# Side-chain substitutions in a minibinder against a Paraburkholderia protein

The target is a carboxypeptidase regulatory-like domain-containing protein from Paraburkholderia, possibly a single domain of it.

Target sequence: MPGSDIPVGHDRGIAYVTGGVGQDEATALRRLAPGYSMRATFTTASGEFLSGVAVQIFGSDGKVVFAGTSAGPYLFARLPSGHYRVVASFDGVQRTRALYVPMRGSVRFTLTWPTSRAASSN

Starting minibinder, 64 residues: NVPGVDPREAARLALADPRVRRLSARLGVPPSRIEPPYRDGDRRYAVVHFRRRHGSILYNVLLP

Computed backbone of the complex, before any changes:
Amino acid sequence: MPGSDIPVGHDRGIAYVTGGVGQDEATALRRLAPGYSMRATFTTASGEFLSGVAVQIFGSDGKVVFAGTSAGPYLFARLPSGHYRVVASFDGVQRTRALYVPMRGSVRFTLTWPTSRAASSN
Amino acid sequence: NVPGVDPREAARLALADPRVRRLSARLGVPPSRIEPPYRDGDRRYAVVHFRRRHGSILYNVLLP
């Protein structure tokens, strides 16, 4: 297959891919997206992309079903259908999202962080 | 490397870009790393990293 190879990771039996730094990785992830039922994007409030976001996903019983660190603005996971809580951390700030993963198809969402404390020095 | 794009020239152009300078000022830090440039059709880009405590903010700069 032409283009970049994005390695498939596994955590607690959950397949995932992450990356998207640069055009080649972004293109590869768009190609892989149909294979993943949960598709997360990580940005600042101003729209800049993030890398190094720490992600935990909890099932409806409160147990951690996935933990991983993004290698770029995107993290896609193959989750079974059901209800989940995503907890993601960047730059000391935590974001939480409740989501439902459908039996067919996917859920896509963006988590957004404040840009920086330096912006408050006007 | 992308044929016809010098990585050192791409880095200089990215650092001079007004939008990169504004983001640097807003964040209070200089860029920490500039990725090798890439092409998308006739357009050329560099990815500029701004390091945070755990991870980075990424900005794609359109090069002239």

The site centres on a target strand that includes Glu48 to Ser51 and pairs with the binder's third strand. Around it lie target Val21 to Asp24, Phe90 and Asp91, and a loop from Thr115 to Ala118. All structures here are predicted, and effects on binding are computed from them rather than measured. Each variant is built on and compared with the working design, the best so far.

## D40T/H49V/R52I

With D40T/H49V/R52I, the binder is predicted to bind far less strongly. Initially, binder Asp40 hydrogen-bonds to target Gln23, binder His49 grazes target Val21, and binder Arg52 rests against target Phe90 while forming a salt bridge with Asp91. The variant has no reliable docked position. Losing the salt bridge is a plausible cause, though the substitutions are not separated.

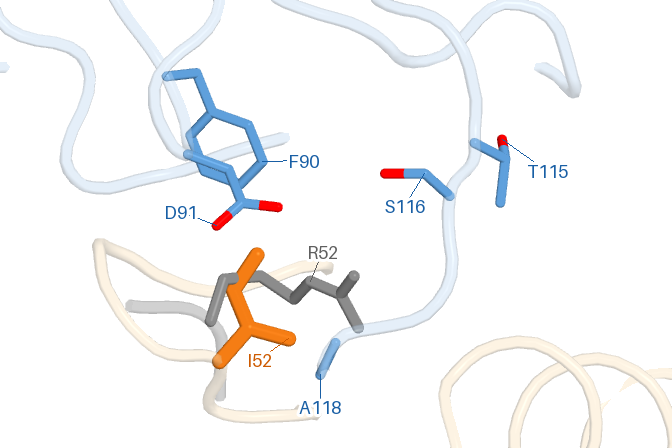
R52I near target Phe90, Asp91 and Thr115, with the old side chain gray, the new one orange and target residues blue. In every panel, a dashed line is a polar contact in that particular model; a bond that most other predictions lack is treated as absent in the text.

## Y38V/R53Q/S56F

The Y38V/R53Q/S56F variant is expected to associate about as readily as the working design, and is not kept. Binder Val38 gives up the tyrosine's packing against target Gln23, while position 53 stays at the fringe of target Asp91. Binder Phe56 retains the main-chain hydrogen bond to target Ser51, which needs no particular side chain.

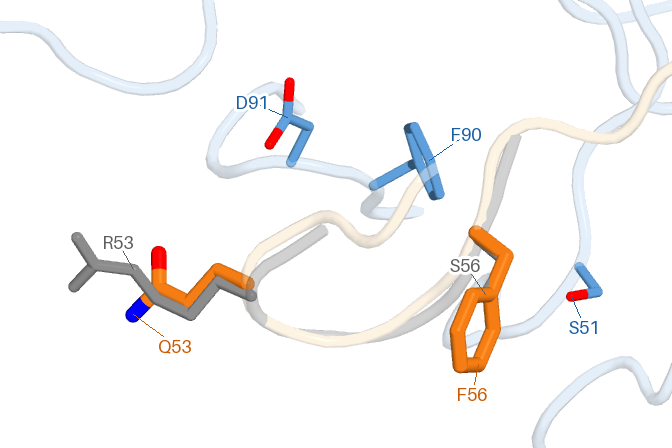
S56F and R53Q with target Ser51, Phe90 and Asp91.

## G28K

As a result of G28K, predicted affinity decreases. Binder Gly28, just past the second helix, has no consistent target contact, and the variant's placement is uncertain. Contacts do not explain the loss; perhaps the turn needs glycine's flexibility.

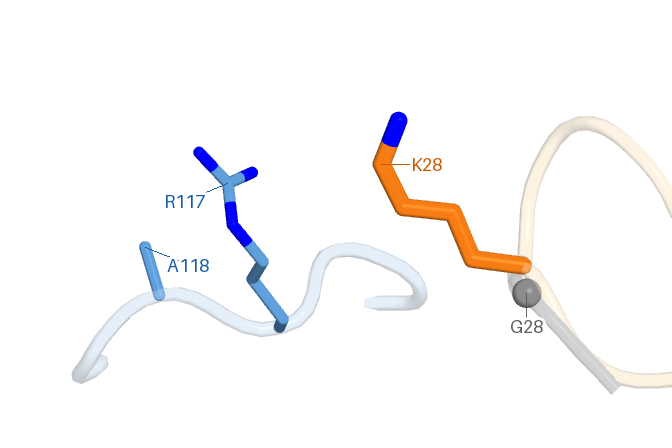
G28K beside target Arg117 and Ala118.

## L27Q

L27Q is predicted to be detrimental to binding. Leu27, in the binder's second helix, lies against target Thr115, and with glutamine the complex is no longer modelled confidently. A polar amide may be a poor replacement for this nonpolar packing.

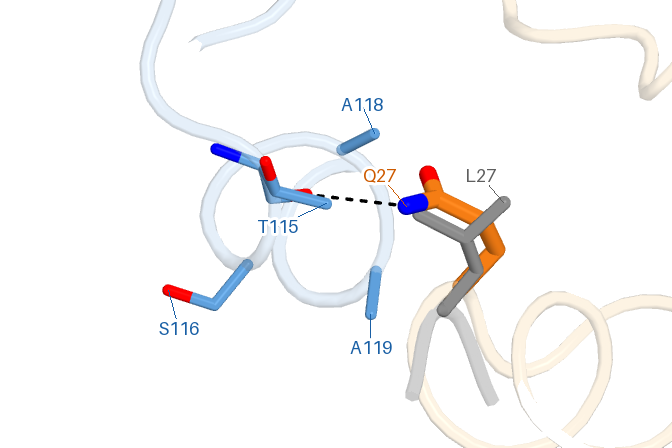
L27Q near target Thr115, Ser116 and Ala118.

## R52E

If the binder carries R52E, it is expected to bind far less strongly. A negative charge replaces the loop arginine that pairs with target Asp91, and no dependable binding mode emerges. Repulsion could add to the cost of the missing salt bridge.

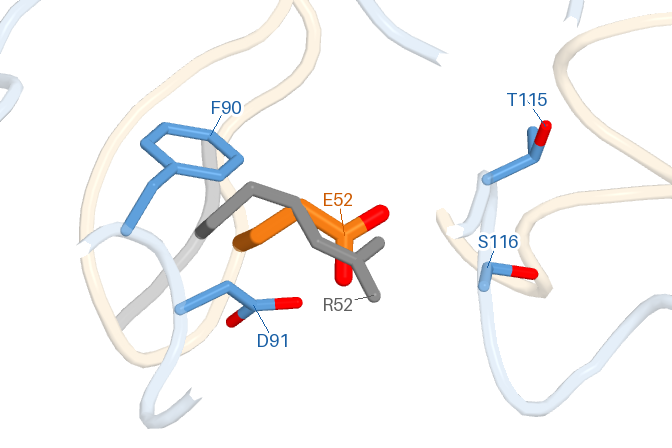
R52E laid onto the earlier design's pose, with target Phe90 and Asp91.

## R52H

The R52H variant is modelled as associating far less readily, with no trustworthy placement. Histidine is shorter than arginine and mostly neutral. Avoiding a negative charge thus seems insufficient: target Phe90 and Asp91 appear to favor a long, positive side chain.

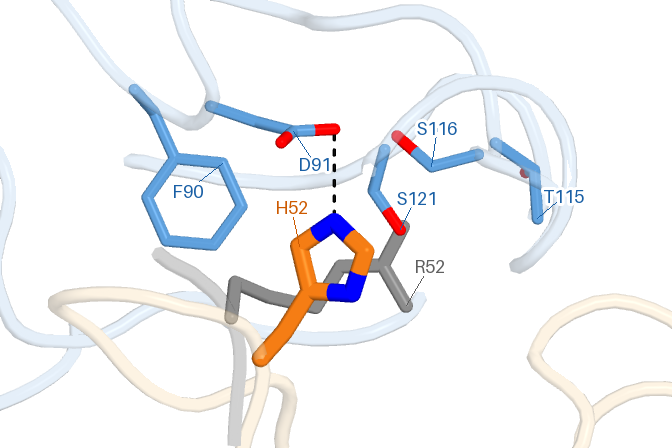
R52H with target Phe90, Asp91 and Ser116.

## L23N/G28F/L58S

Following L23N/G28F/L58S, computed affinity falls sharply. Beforehand, binder Leu23 meets target Glu48, and binder Leu58 covers target Phe49 and Leu50. Both become polar as the binder's loop loses Gly28, and the docking becomes uncertain. Any of the three could contribute.

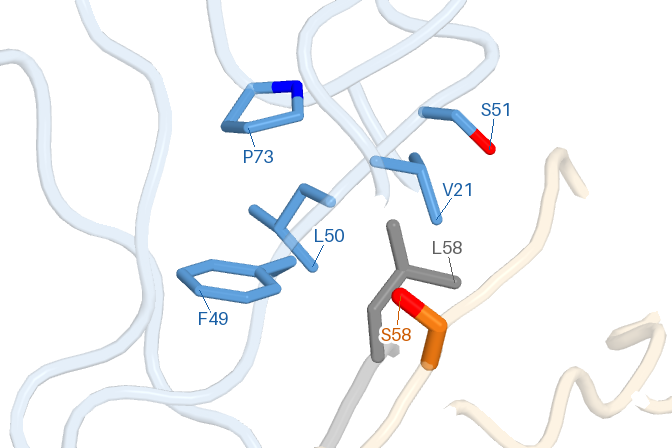
L58S with target Val21, Phe49 and Leu50.

## L58I

Applied to this binder, L58I is predicted to benefit binding. This third-strand residue keeps its backbone hydrogen bond and packing with target Phe49, but now contacts target Val21 instead of Leu50. Elsewhere, binder Arg19 gains a salt bridge to target Glu48 and a hydrogen bond to the target Ser46 backbone, and binder Ser56 adds a hydrogen bond to target Ser51. Beta-branched isoleucine suits strands and may seat the whole binder better. L58I is carried forward.

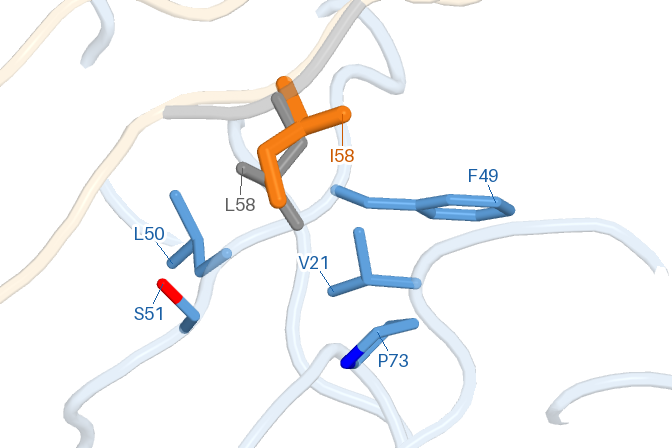
L58I among target Val21, Phe49, Leu50 and Ser51.

## Y38D

With Y38D, the binder is predicted to bind more strongly. The loop tyrosine's packing against target Gln23 gives way to an aspartate near target Asp24, a like-charge pairing that does not explain the gain. Binder Tyr45 now leans on target Gln23, so a local rearrangement may be responsible. Y38D joins the working design.

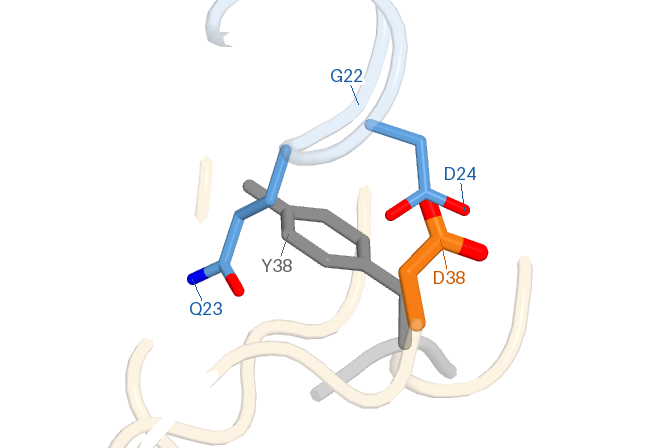
Y38D near target Gln23 and Asp24, with the old binder laid onto the new pose.

## I57Y

The I57Y variant is expected to associate less readily. Ile57, on the binder's third strand, nestles among target Thr44, Glu48, Leu50 and Phe90. Tyrosine loses the Glu48 contact and hydrogen-bonds to the target Ser116 backbone, while binder Leu27 shifts from target Thr115 to Ser116. The larger ring may displace the neighboring helix.

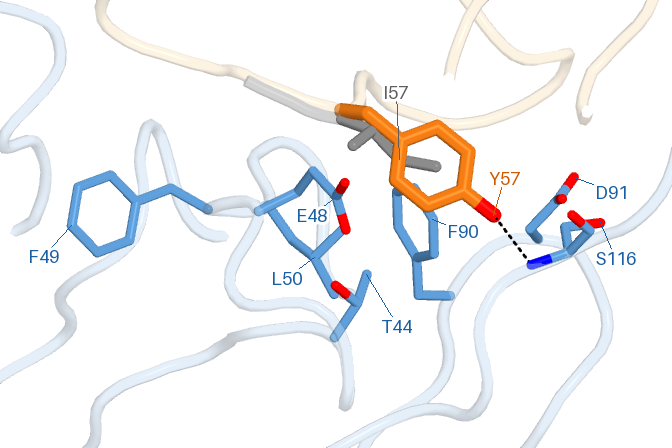
I57Y among target Thr44, Glu48, Leu50, Phe90 and Ser116.

## R39Y/H54S/I58Y

As a result of R39Y/H54S/I58Y, predicted affinity drops greatly. Binder position 39 stays off the interface, Ser54 hydrogen-bonds to the backbone of target Asp91, and binder Tyr58 extends its packing to target Leu50, Ser51 and Pro73. These added contacts leave the loss unexplained.

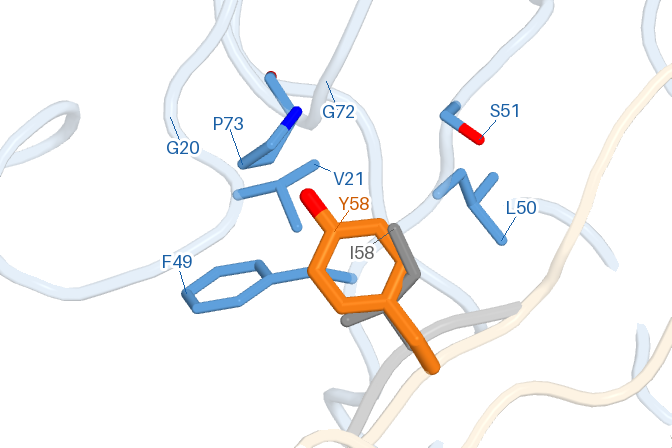
I58Y with target Val21, Phe49, Leu50, Ser51 and Pro73.

## L23A

L23A is predicted to be highly detrimental. Leu23, in the binder's second helix, rests against target Glu48, whereas alanine makes no lasting contact. Binder Leu27 also leaves target Thr115, and binder Ile57 leaves target Thr44. The leucine's bulk probably supports the surrounding packing, and a new salt bridge from binder Arg26 to target Glu48 does not compensate.

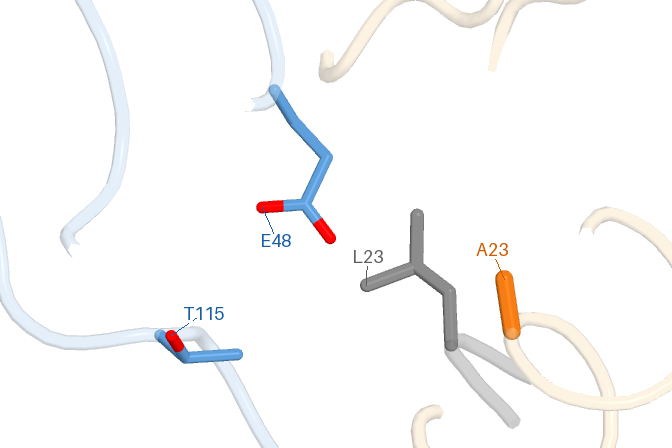
L23A with target Glu48 and Thr115.

## L23K/R52N/G55S

If the binder carries L23K/R52N/G55S, it is expected to bind far more weakly. The variant cannot be placed with confidence. It lacks binder Leu23 and Arg52, each sensitive on its own, so the effect of enlarging binder Gly55 near target Ser51, Gly52 and Phe90 remains unknown.

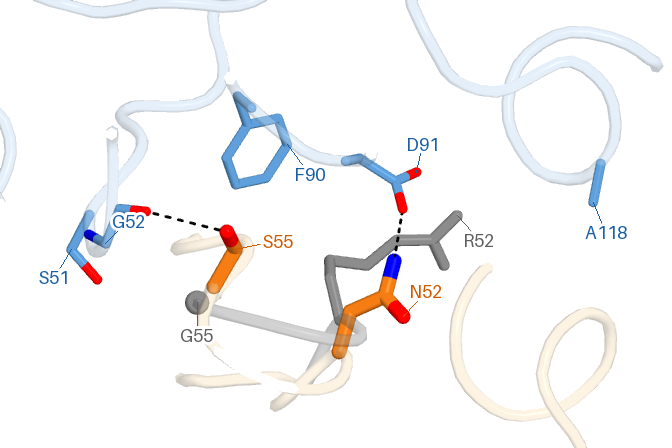
R52N and G55S with target Ser51, Gly52, Phe90 and Asp91.

## R43V/V47I/R52Y

The R43V/V47I/R52Y variant is modelled as associating far less readily, in no reliable orientation. Binder Arg43 only skims target Gln23, as binder Val47 does target Val21 and Gly22. Suspicion therefore falls on binder Tyr52, which cannot form the salt bridge to target Asp91, although it is not tested alone.

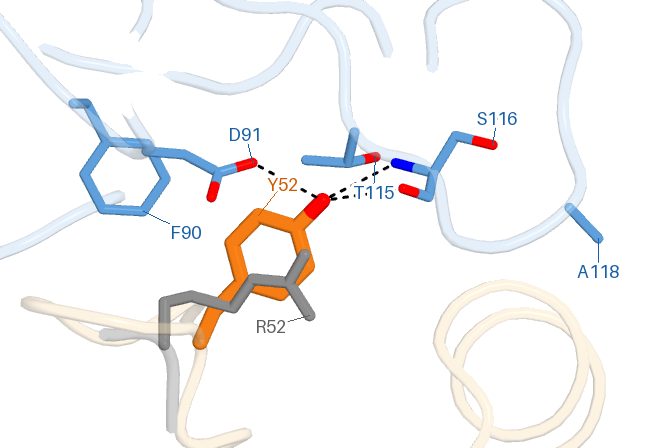
R52Y near target Phe90, Asp91 and Thr115.

## I58A

With I58A, computed affinity decreases steeply. Binder Ala58 preserves the backbone hydrogen bond to target Phe49 but loses the packing against target Val21 and Phe49. Strand pairing apparently needs hydrophobic contact alongside it.

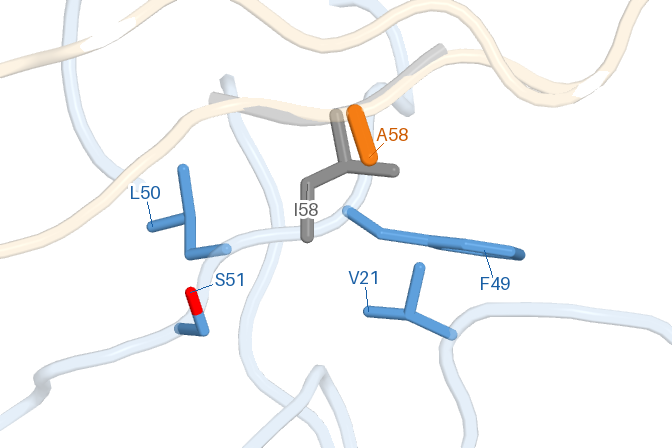
I58A with target Val21 and Phe49.

## D40R/H54Q/N60E

D40R/H54Q/N60E is predicted to be beneficial for binding. All three positions have little or no target contact in the working design. Now binder Arg40 forms a salt bridge with target Asp24, binder Gln54 hydrogen-bonds to the backbone of target Gly52 and Ser89, and binder Glu60 to that of target Gly22. Longer polar side chains seem to reach partners at the rim, though none can be credited individually. All three are carried forward.

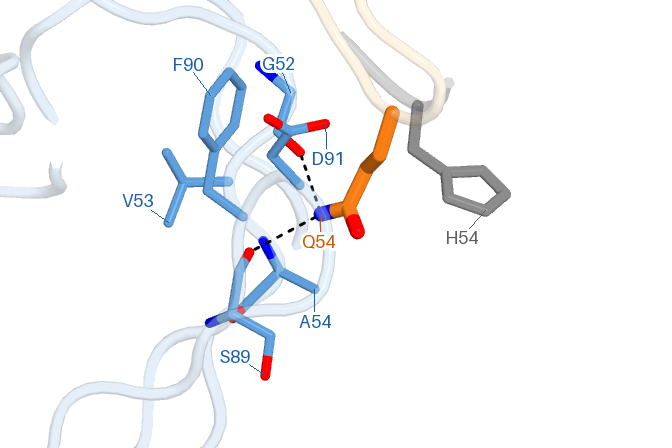
H54Q with target Gly52, Ser89 and Phe90.

## R40D/I58L/E60P

After R40D/I58L/E60P, the binder is predicted to bind far less strongly. Binder Asp40 sets a like charge beside target Asp24, binder Leu58 loses target Val21, and binder Pro60 loses target Gly22 and may distort its own strand. Binder Arg19 also releases target Ser46 and Glu48.

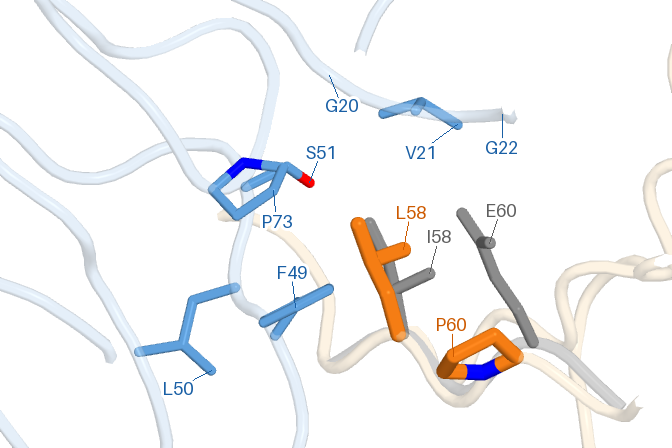
I58L and E60P with target Val21, Gly22 and Phe49.

## L27Q/R52E/G55K

The L27Q/R52E/G55K variant is expected to associate far less readily, and yields no convincing complex. It replaces binder Leu27, against target Thr115, and binder Arg52, which by now also bonds to the target Ser116 backbone. Both substitutions are unfavorable singly on the starting design, leaving the role of G55K unresolved.

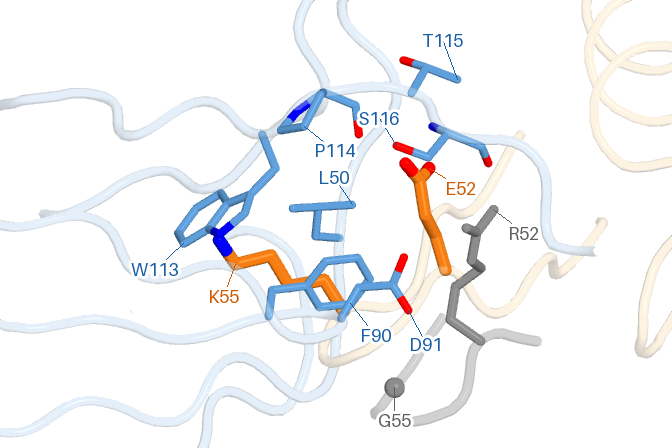
R52E and G55K laid onto the earlier design's pose, with target Leu50, Phe90 and Asp91.

## R40D/Q54H/I58L

As a result of R40D/Q54H/I58L, predicted affinity falls greatly. These reversions remove the salt bridge to target Asp24 and the hydrogen bonds to target Gly52 and Ser89. Binder Leu58 still reaches target Val21, but binder Arg19 again loses its partners, suggesting that its contacts depend on binder Ile58. Keeping binder Glu60 is not enough.

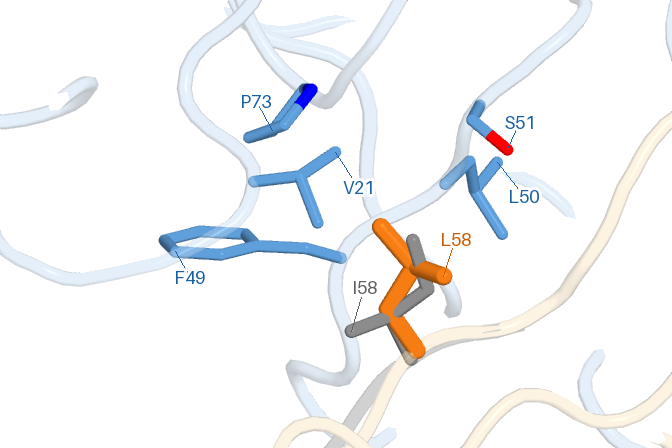
I58L with target Val21, Phe49 and Leu50.

## The resulting design

The best design carries Y38D/D40R/H54Q/L58I/N60E. It is predicted to bind far better than the start, with a confidently modelled interface.

Final sequence: NVPGVDPREAARLALADPRVRRLSARLGVPPSRIEPPDRRGDRRYAVVHFRRRQGSIIYEVLLP

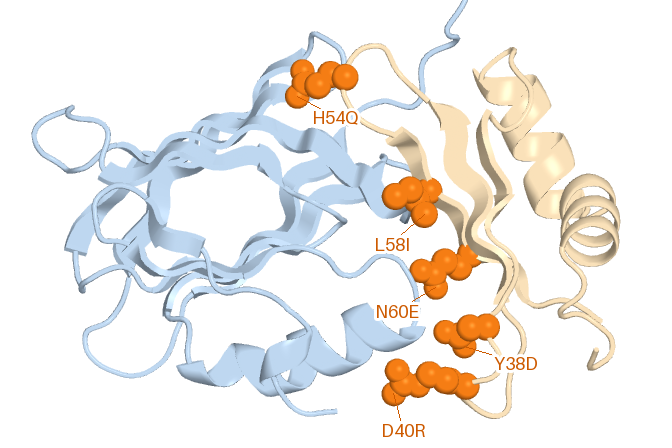
The final complex, with the target pale blue, the binder pale orange and side chains that differ from the start as orange spheres.

## What this target wants

The predictions favor a binder strand paired with target Phe49 and Ser51 and carrying medium-sized, branched hydrophobic side chains: Ile57 toward target Leu50 and Phe90, and Ile58 toward target Val21 and Phe49. They favor binder Arg52 against target Phe90 and Asp91, since every variant replacing it fares far worse. On the binder's second helix, they prefer Leu23 against target Glu48 and Leu27 against target Thr115, followed by glycine.

At the rim, they favor binder Arg40, Gln54 and Glu60 as a group, supplying a positive charge for target Asp24 and hydrogen bonds to the target backbone. Binder Asp38 is also preferred to tyrosine, for unclear reasons.

The predictions argue against shrinking binder positions 23 or 58, putting glutamine at 27 or tyrosine at 57, and replacing Gly28 or Arg52. Extra contacts alone do not guarantee stronger predicted binding.